User: The target is the DUF1905 domain-containing protein from Campylobacterota, and the binder is a nanobody; residues are counted straight along each chain.
Target sequence: MCNTIQKSYKFKSVLIQPNGWVFAPLPSSLKIEAVHPFGRTPIVATIDNNSWNTSIWTQKDGQSMIAIPKKIRGSLCKGDTVKIKFIFDHDRFV
Starting nanobody: EVQLVESGGGLVQPGGSLRLSCAASGGPIRYWIVGWFRQAPGKEREFVAAIKASDGETAYADSVKGRFTISADNSKNTAYLQMNSLKPEDTAVYYCAKINPGGEKDWGQGTLVTVSS

Co-folded model of the target and the binder:
Amino acid sequence: MCNTIQKSYKFKSVLIQPNGWVFAPLPSSLKIEAVHPFGRTPIVATIDNNSWNTSIWTQKDGQSMIAIPKKIRGSLCKGDTVKIKFIFDHDRFV
Amino acid sequence: EVQLVESGGGLVQPGGSLRLSCAASGGPIRYWIVGWFRQAPGKEREFVAAIKASDGETAYADSVKGRFTISADNSKNTAYLQMNSLKPEDTAVYYCAKINPGGEKDWGQGTLVTVSS
Repeated sequence: MCNTIQKSYKFKSVLIQPNGWVFAPLPSSLKIEAVHPFGRTPIVATIDNNSWNTSIWTQKDGQSMIAIPKKIRGSLCKGDTVKIKFIFDHDRFV
Repeated sequence: EVQLVESGGGLVQPGGSLRLSCAASGGPIRYWIVGWFRQAPGKEREFVAAIKASDGETAYADSVKGRFTISADNSKNTAYLQMNSLKPEDTAVYYCAKINPGGEKDWGQGTLVTVSS
């Protein structure tokens, strides 16, 4: 029996660094509800079995991305491809 | 190094008011999202309010809307939480935090607010 209590999402992304932070842009096919202020949608994200509480950032043009802390990404940097899984964290605000 | 120091907690009667302060160092708060959280005895820490200090956009938990007001004074590098119409269920340790893009928070030490007759 394979039961999913909570839907998980996954995607691959090429990391970018437009400022001091490294981000993983979401594909345009993955629509994100803007349910919280500041353009954030709370999630639990996972890269390579490392999970952390974070948020998807959705800009006014609809572009969404996840900031990747250095302790999660290790040596990964701008231009590298990562696989990300996430679930929505509907009970958490920011 | 980011440091946040809360102050202004105390004992107050129901219906009363308090103003909490969160003095920040380690960077200008105008580039931050600053939040207030609280933890009542035996409960998990819960969100109260947050402000994006650059443009003043705010967010509030439903339980405090209309009673609490978050603000920031970028010239003093300080965020505030004005708490009005206080209820016994508002009793908690209140923490301010810098909410980072990657999801982590830099926490202050907390200040105790007790609402009791």
All structures and effects discussed here are computed, the effects being scored at the modelled binding interface, and none is a laboratory measurement. Take histidine in place of Asn100 together with aspartate in place of Gly102. What happens?

Expert: In the starting design, the binder's Asn100 packs against the target's Trp21, while the backbone of Gly102 hydrogen-bonds to Trp52 and Thr54. The double mutation is inferior by the score, so the starting design remains the incumbent. The model gives no reliable placement for the new side chains, so the contacts cannot say which change does the harm.

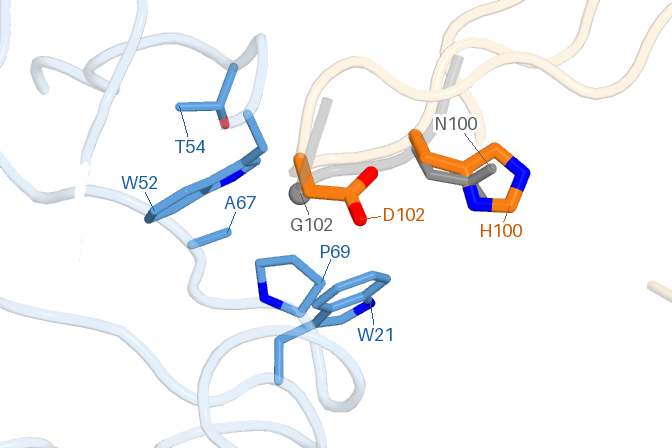
Histidine in place of Asn100 and aspartate in place of Gly102, near target residues Trp21, Trp52, Thr54, Ala67 and Pro69; the old side chains are gray, the new ones orange and the target's residues blue. The close-ups each come from a single predicted structure, whose polar contacts are dashed; the text follows the consensus of the predictions, so the two can differ.

User: Next, leucine in place of Ile99 and aspartate in place of Gly103, again on the starting design.

Expert: Ile99 rests on the target's Val94, and Gly103 only grazes Asn53 and Thr54. This pair comes out ahead in the prediction and becomes the incumbent. Asp103 now forms salt bridges with the target's Arg40 and Arg92, packs on Thr54 and Ser55, and hydrogen-bonds to Ser55, both side chain and backbone. Leu99 moves onto Arg40. A negative charge between two arginines is a likely reason for the gain, though the leucine's share can't be separated.

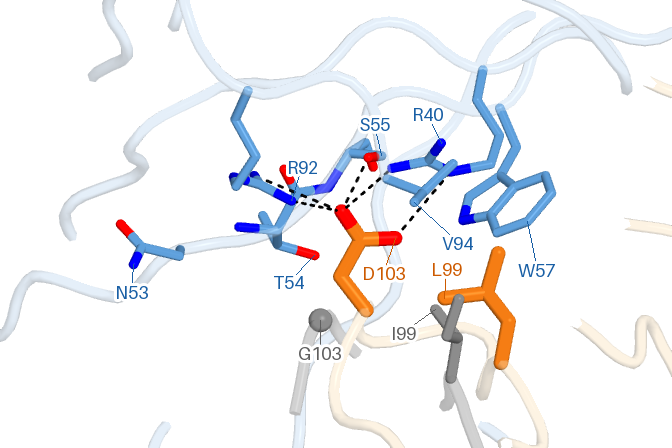
Aspartate in place of Gly103 and leucine in place of Ile99, with target residues Arg40, Thr54, Ser55, Arg92 and Val94 among those drawn.

User: Does that aspartate need its charge? Try asparagine in place of Asp103, with isoleucine in place of Lys105.

Expert: Asp103 holds the two arginines and Ser55 as just described, and Lys105 packs on the target's Val94. By the model, this design is far less likely to bind, and the incumbent stays. No dependable pose emerges, so the new contacts are unknown. Asparagine is close to aspartate in size but neutral, so losing the salt bridges probably contributes; the Lys105 change may too.

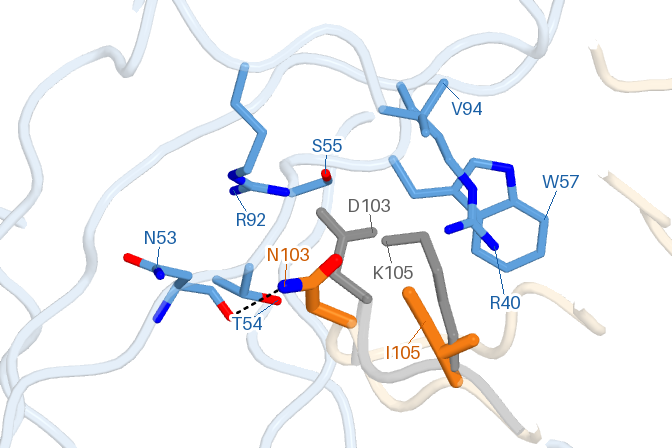
Asparagine in place of Asp103 and isoleucine in place of Lys105, drawn with target residues Arg40, Ser55, Arg92 and Val94 among others.

User: And leucine in place of Asp103, with nothing else changed?

Expert: The same salt bridges and Ser55 hydrogen bonds are at stake, this time alone. The result is a large predicted loss, and the incumbent is kept. Again the model finds no pose to trust. Leucine can neither pair with an arginine nor hydrogen-bond through its side chain, which plausibly explains the drop.

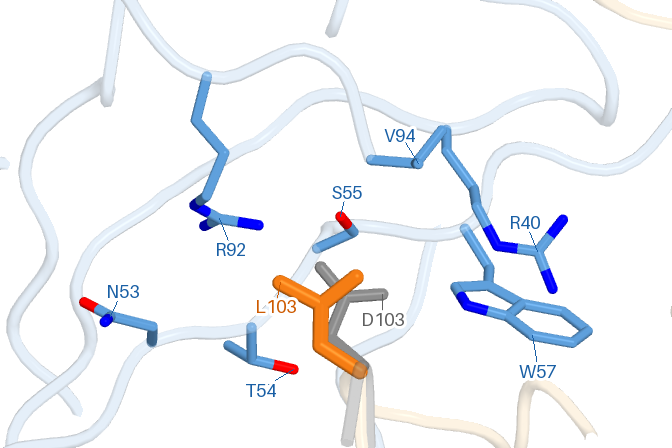
Leucine in place of Asp103, with target residues Arg40, Thr54, Ser55 and Arg92 among those shown.

User: What about arginine in place of Asp103, plus phenylalanine in place of Ile33?

Expert: Ile33 packs on the target's Phe38 and Trp57; Asp103 is still the partner of Arg40 and Arg92. The pair is far inferior by the score and isn't carried forward. Its placement is too uncertain to read contacts from. A positive charge facing two arginines should repel them, a probable cause, but the larger side chain at position 33 could also matter.

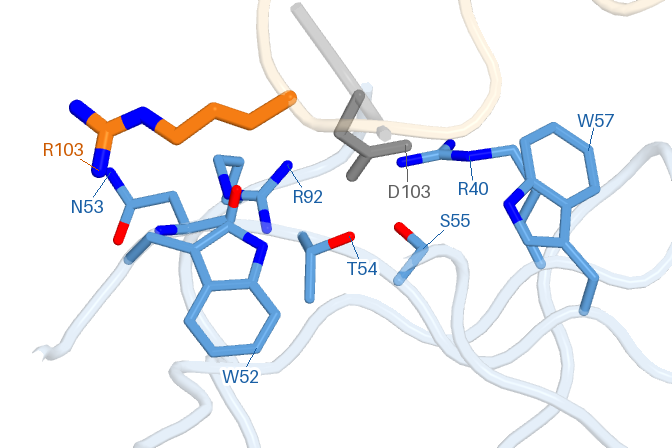
Arginine in place of Asp103, laid onto the earlier design's pose, with target residues Arg40, Ser55, Trp57 and Arg92 among those drawn.

User: Moving to the second loop: tryptophan in place of Lys52 and leucine in place of Thr58.

Expert: Lys52 lies against the target's Phe38, which Thr58 only brushes. The prediction puts this design behind, leaving the incumbent in place. Trp52 does reach both Phe38 and Trp57, and the binder's Asp55 gains a salt bridge with the target's Lys60. But Ile33 loses Trp57, Phe47 loses Val94 and Leu99 loses Arg40. The bulk of tryptophan may displace these neighbors; more aromatic contact at one position doesn't make up for it here.

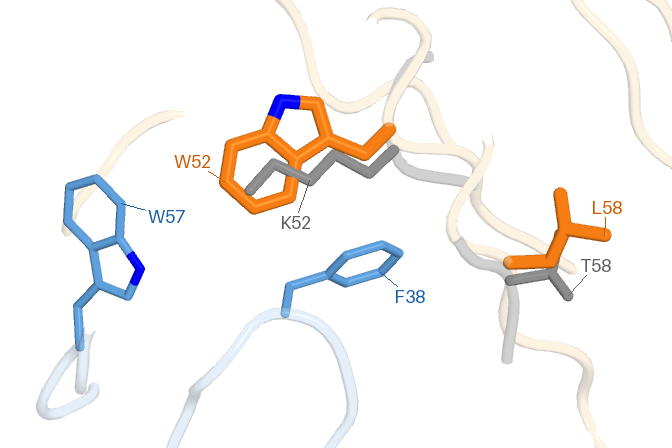
Tryptophan in place of Lys52 and leucine in place of Thr58, beside the target's Phe38 and Trp57.

User: Back to position 103, with serine in place of Asp103 as a single mutation.

Expert: Serine is small and polar, whereas the aspartate it replaces bridges Arg40 and Arg92. There is a predicted loss, and the incumbent still stands. Ser103 keeps its packing on Thr54 and a hydrogen bond to the backbone of Ser55, but both salt bridges go. Polarity alone therefore seems a poor substitute for negative charge.

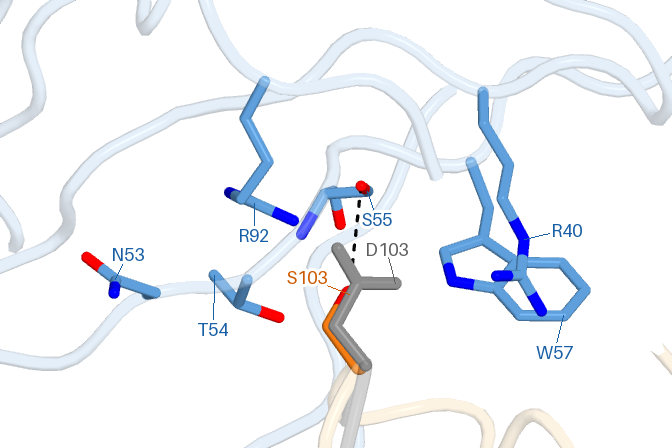
Serine in place of Asp103, with target residues Arg40, Thr54, Ser55 and Arg92 among those drawn.

User: Now proline in place of Ala53.

Expert: Ala53 sits in the second loop without a steady contact to the target. The proline design is superior by the score and becomes the incumbent. Pro53 makes no steady contact either, so the interface doesn't explain the gain. Proline is stiffer than alanine and may help the loop hold its shape, but that is only a guess.

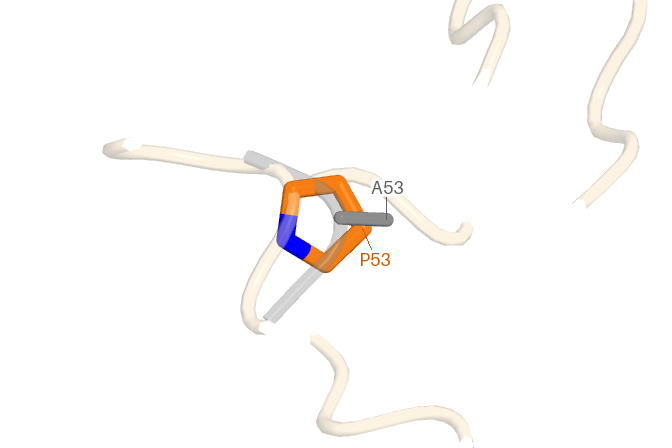
Proline in place of Ala53, with no target residue close enough to be drawn.

User: On that background, arginine in place of both Ala59 and Leu99?

Expert: Ala59 packs on the target's Pro37 and Phe38, and Leu99 now packs on Trp57. This double mutation is less likely to bind, by the model, and is dropped. Arg59 keeps its predecessor's contacts. Arg99 packs on Arg40 and hydrogen-bonds to the backbone of Val94, yet it also lies near Arg40 and Arg92, and this crowding of like charge is a reasonable suspect.

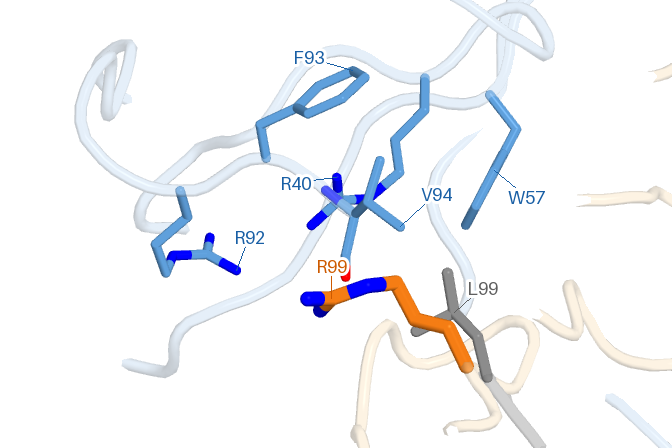
Arginine in place of Leu99, with target residues Arg40, Trp57, Arg92, Phe93 and Val94.

User: Then threonine in place of Ala50 and lysine in place of Pro101.

Expert: Ala50 packs on Phe38. Pro101 packs on the target's Trp21 and Phe23, and its backbone hydrogen-bonds to Trp57. The design falls far behind in the prediction, so the incumbent is unchanged. No clear pose survives to show new contacts. A charged lysine suits an aromatic pocket less well than proline does, which may be part of it, but Thr50 can't be cleared.

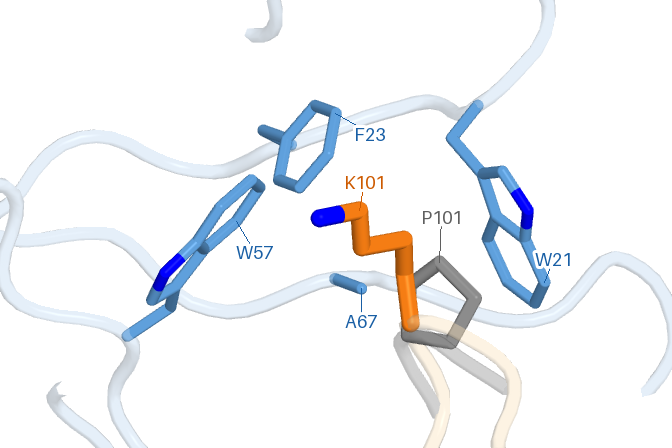
Lysine in place of Pro101, with target residues Trp21, Phe23, Trp57 and Ala67.

User: Would a greasy residue do there? Isoleucine in place of Pro101, with serine in place of Asn100.

Expert: Asn100 only skims Trp21 and Trp57 in the incumbent, while Pro101 has the contacts just given. A large predicted loss follows, and the incumbent remains. Ile101 packs on Trp21, Phe23 and Trp57, but the backbone hydrogen bond to Trp57 disappears. Ser100 gains one from its backbone to Arg40. The lost bond may matter more than the added packing, though two mutations are mixed here.

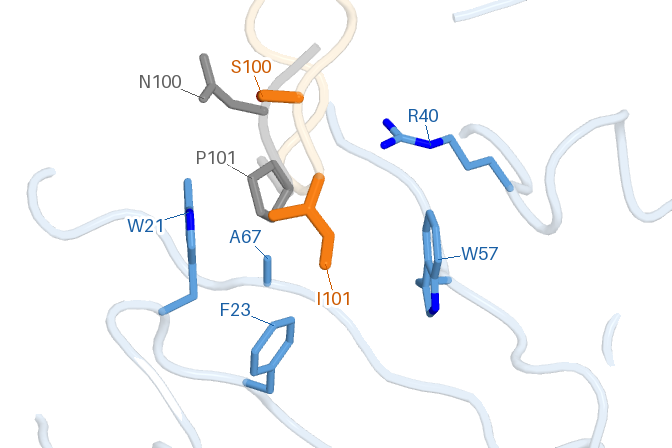
Isoleucine in place of Pro101 and serine in place of Asn100, with target residues Trp21, Phe23, Arg40, Trp57 and Ala67.

User: Leucine in place of Asp103 again, now with valine in place of Ile51?

Expert: Ile51 barely meets Phe38, whereas Asp103 still bridges Arg40 and Arg92. By the score this design is far inferior, and it goes no further. The model offers no convincing pose. The missing charge at position 103 is again the likelier cause, since leucine alone did similar damage before Pro53 was present.

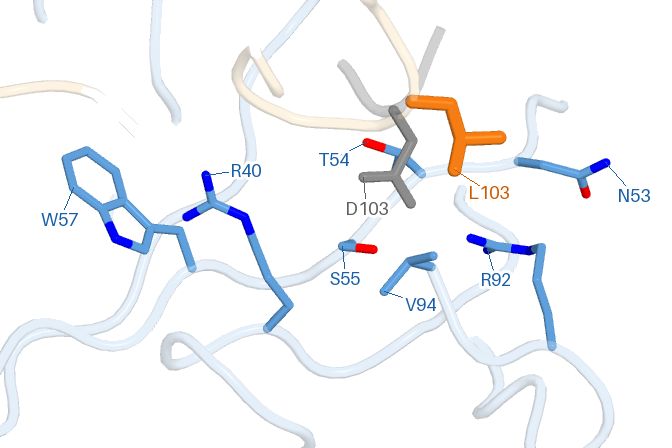
Leucine in place of Asp103, with target residues Arg40, Ser55, Trp57 and Arg92 among those drawn.

User: Try arginine in place of Lys52 and threonine in place of Gly102.

Expert: Lys52 packs on Phe38; Gly102 makes only light contact with Trp21, Asn53, Thr54 and Ala67. The pair brings a predicted gain and is the new incumbent. Arg52 stays on Phe38. Thr102 packs on the target's Trp21, Ala67 and Pro69, and its backbone hydrogen-bonds to Thr54. The added side chain at position 102 probably helps by filling space that glycine leaves empty, but the arginine's part isn't isolated.

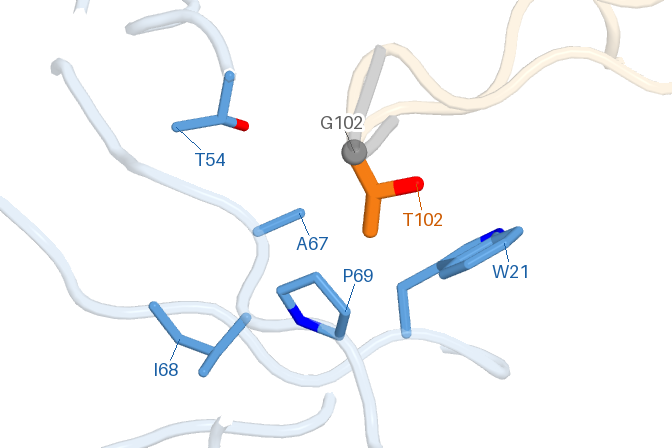
Threonine in place of Gly102, with target residues Trp21, Thr54, Ala67, Ile68 and Pro69.

User: Methionine in place of Pro101, on its own?

Expert: Pro101 still packs on Trp21 and Phe23, with its backbone bonded to Trp57. Methionine comes out behind in the prediction, and the incumbent holds. Met101 keeps all of those contacts and adds packing on Trp57, so contacts don't explain the loss. Its flexibility, compared with rigid proline, is one possible cost.

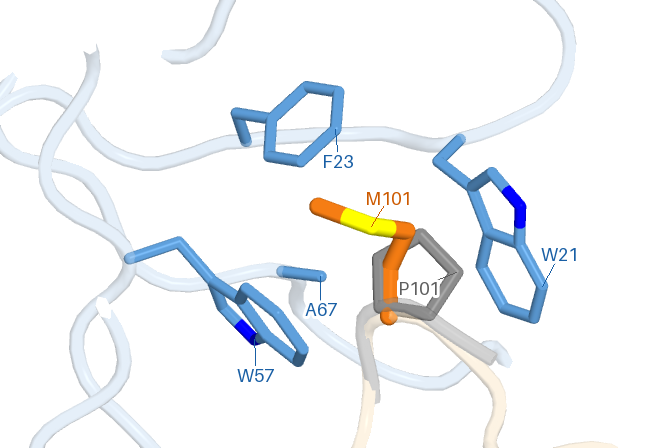
Methionine in place of Pro101, with target residues Trp21, Phe23, Trp57 and Ala67.

User: Lysine in place of Glu57, and serine in place of Thr102?

Expert: Glu57 packs on Phe38 and hydrogen-bonds to its backbone; Thr102 covers Trp21, Ala67 and Pro69. The model rates this design far less likely to bind, and the incumbent is retained. Lys57 still packs on Phe38 but loses the hydrogen bond. Ser102 keeps its own backbone bond to Thr54 yet gives up Ala67. Both losses are plausible contributors, and neither can be singled out.

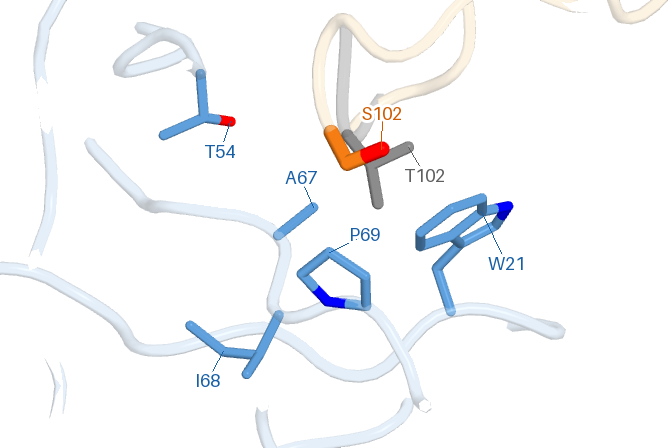
Serine in place of Thr102, with target residues Trp21, Thr54, Ala67, Ile68 and Pro69.

User: And alanine in place of Pro101?

Expert: This trims the side chain that packs on Trp21 and Phe23. It produces a large predicted loss, and the incumbent stays. Ala101 retains Trp21 and the backbone hydrogen bond to Trp57 but no longer packs on Phe23. Elsewhere, Leu99 gains Arg40 and Lys105 hydrogen-bonds to the backbone of Val94. The smaller side chain probably fills the aromatic site less well.

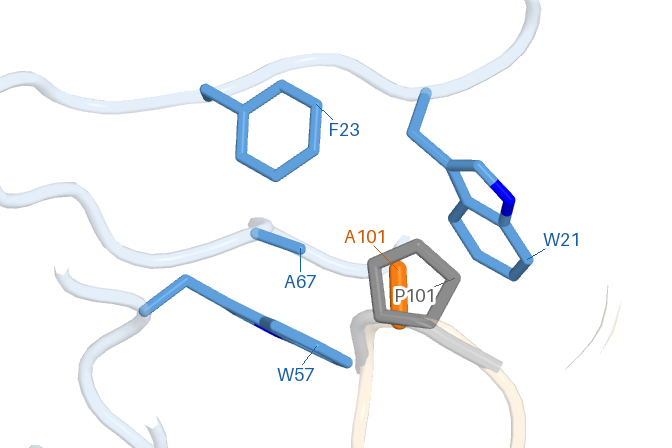
Alanine in place of Pro101, with target residues Trp21, Phe23, Trp57 and Ala67.

User: Which design is best overall, and what does this target want from a binder?

Expert: The best is the incumbent carrying Arg52, Pro53, Leu99, Thr102 and Asp103, predicted to be far better than the starting design, with moderate confidence in its interface.
Best design: EVQLVESGGGLVQPGGSLRLSCAASGGPIRYWIVGWFRQAPGKEREFVAAIRPSDGETAYADSVKGRFTISADNSKNTAYLQMNSLKPEDTAVYYCAKLNPTDEKDWGQGTLVTVSS

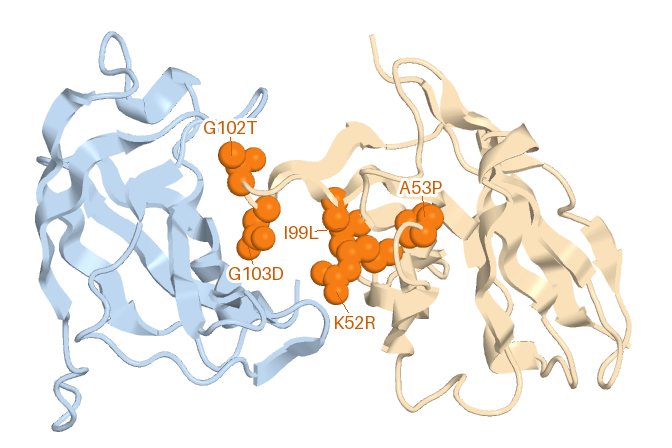
The whole complex, with the target in pale blue, the binder in pale orange and the side chains that differ from the start as orange spheres.

The predictions favor a negative charge at position 103, facing the target's Arg40 and Arg92. Serine and leucine each lose there as single mutations, and asparagine and arginine lose in pairs. They also favor proline at 101, against Trp21 and Phe23: alanine and methionine fail alone, lysine and isoleucine in company. Keeping the backbone bond to Trp57 isn't enough by itself.

At 102, threonine looks better than glycine or serine, though every test there came with a partner. Around Phe38, small Ala50 and Ala59, Ile33 and the hydrogen-bonding Glu57 serve the best design; changes to them lost only in pairs, so their individual importance is less certain. Proline at 53 is favored without a visible contact to explain it. The things to avoid are extra positive charge near Arg40 and Arg92, and bulk at 52 that may cost neighboring contacts, though that last warning also rests on a paired test.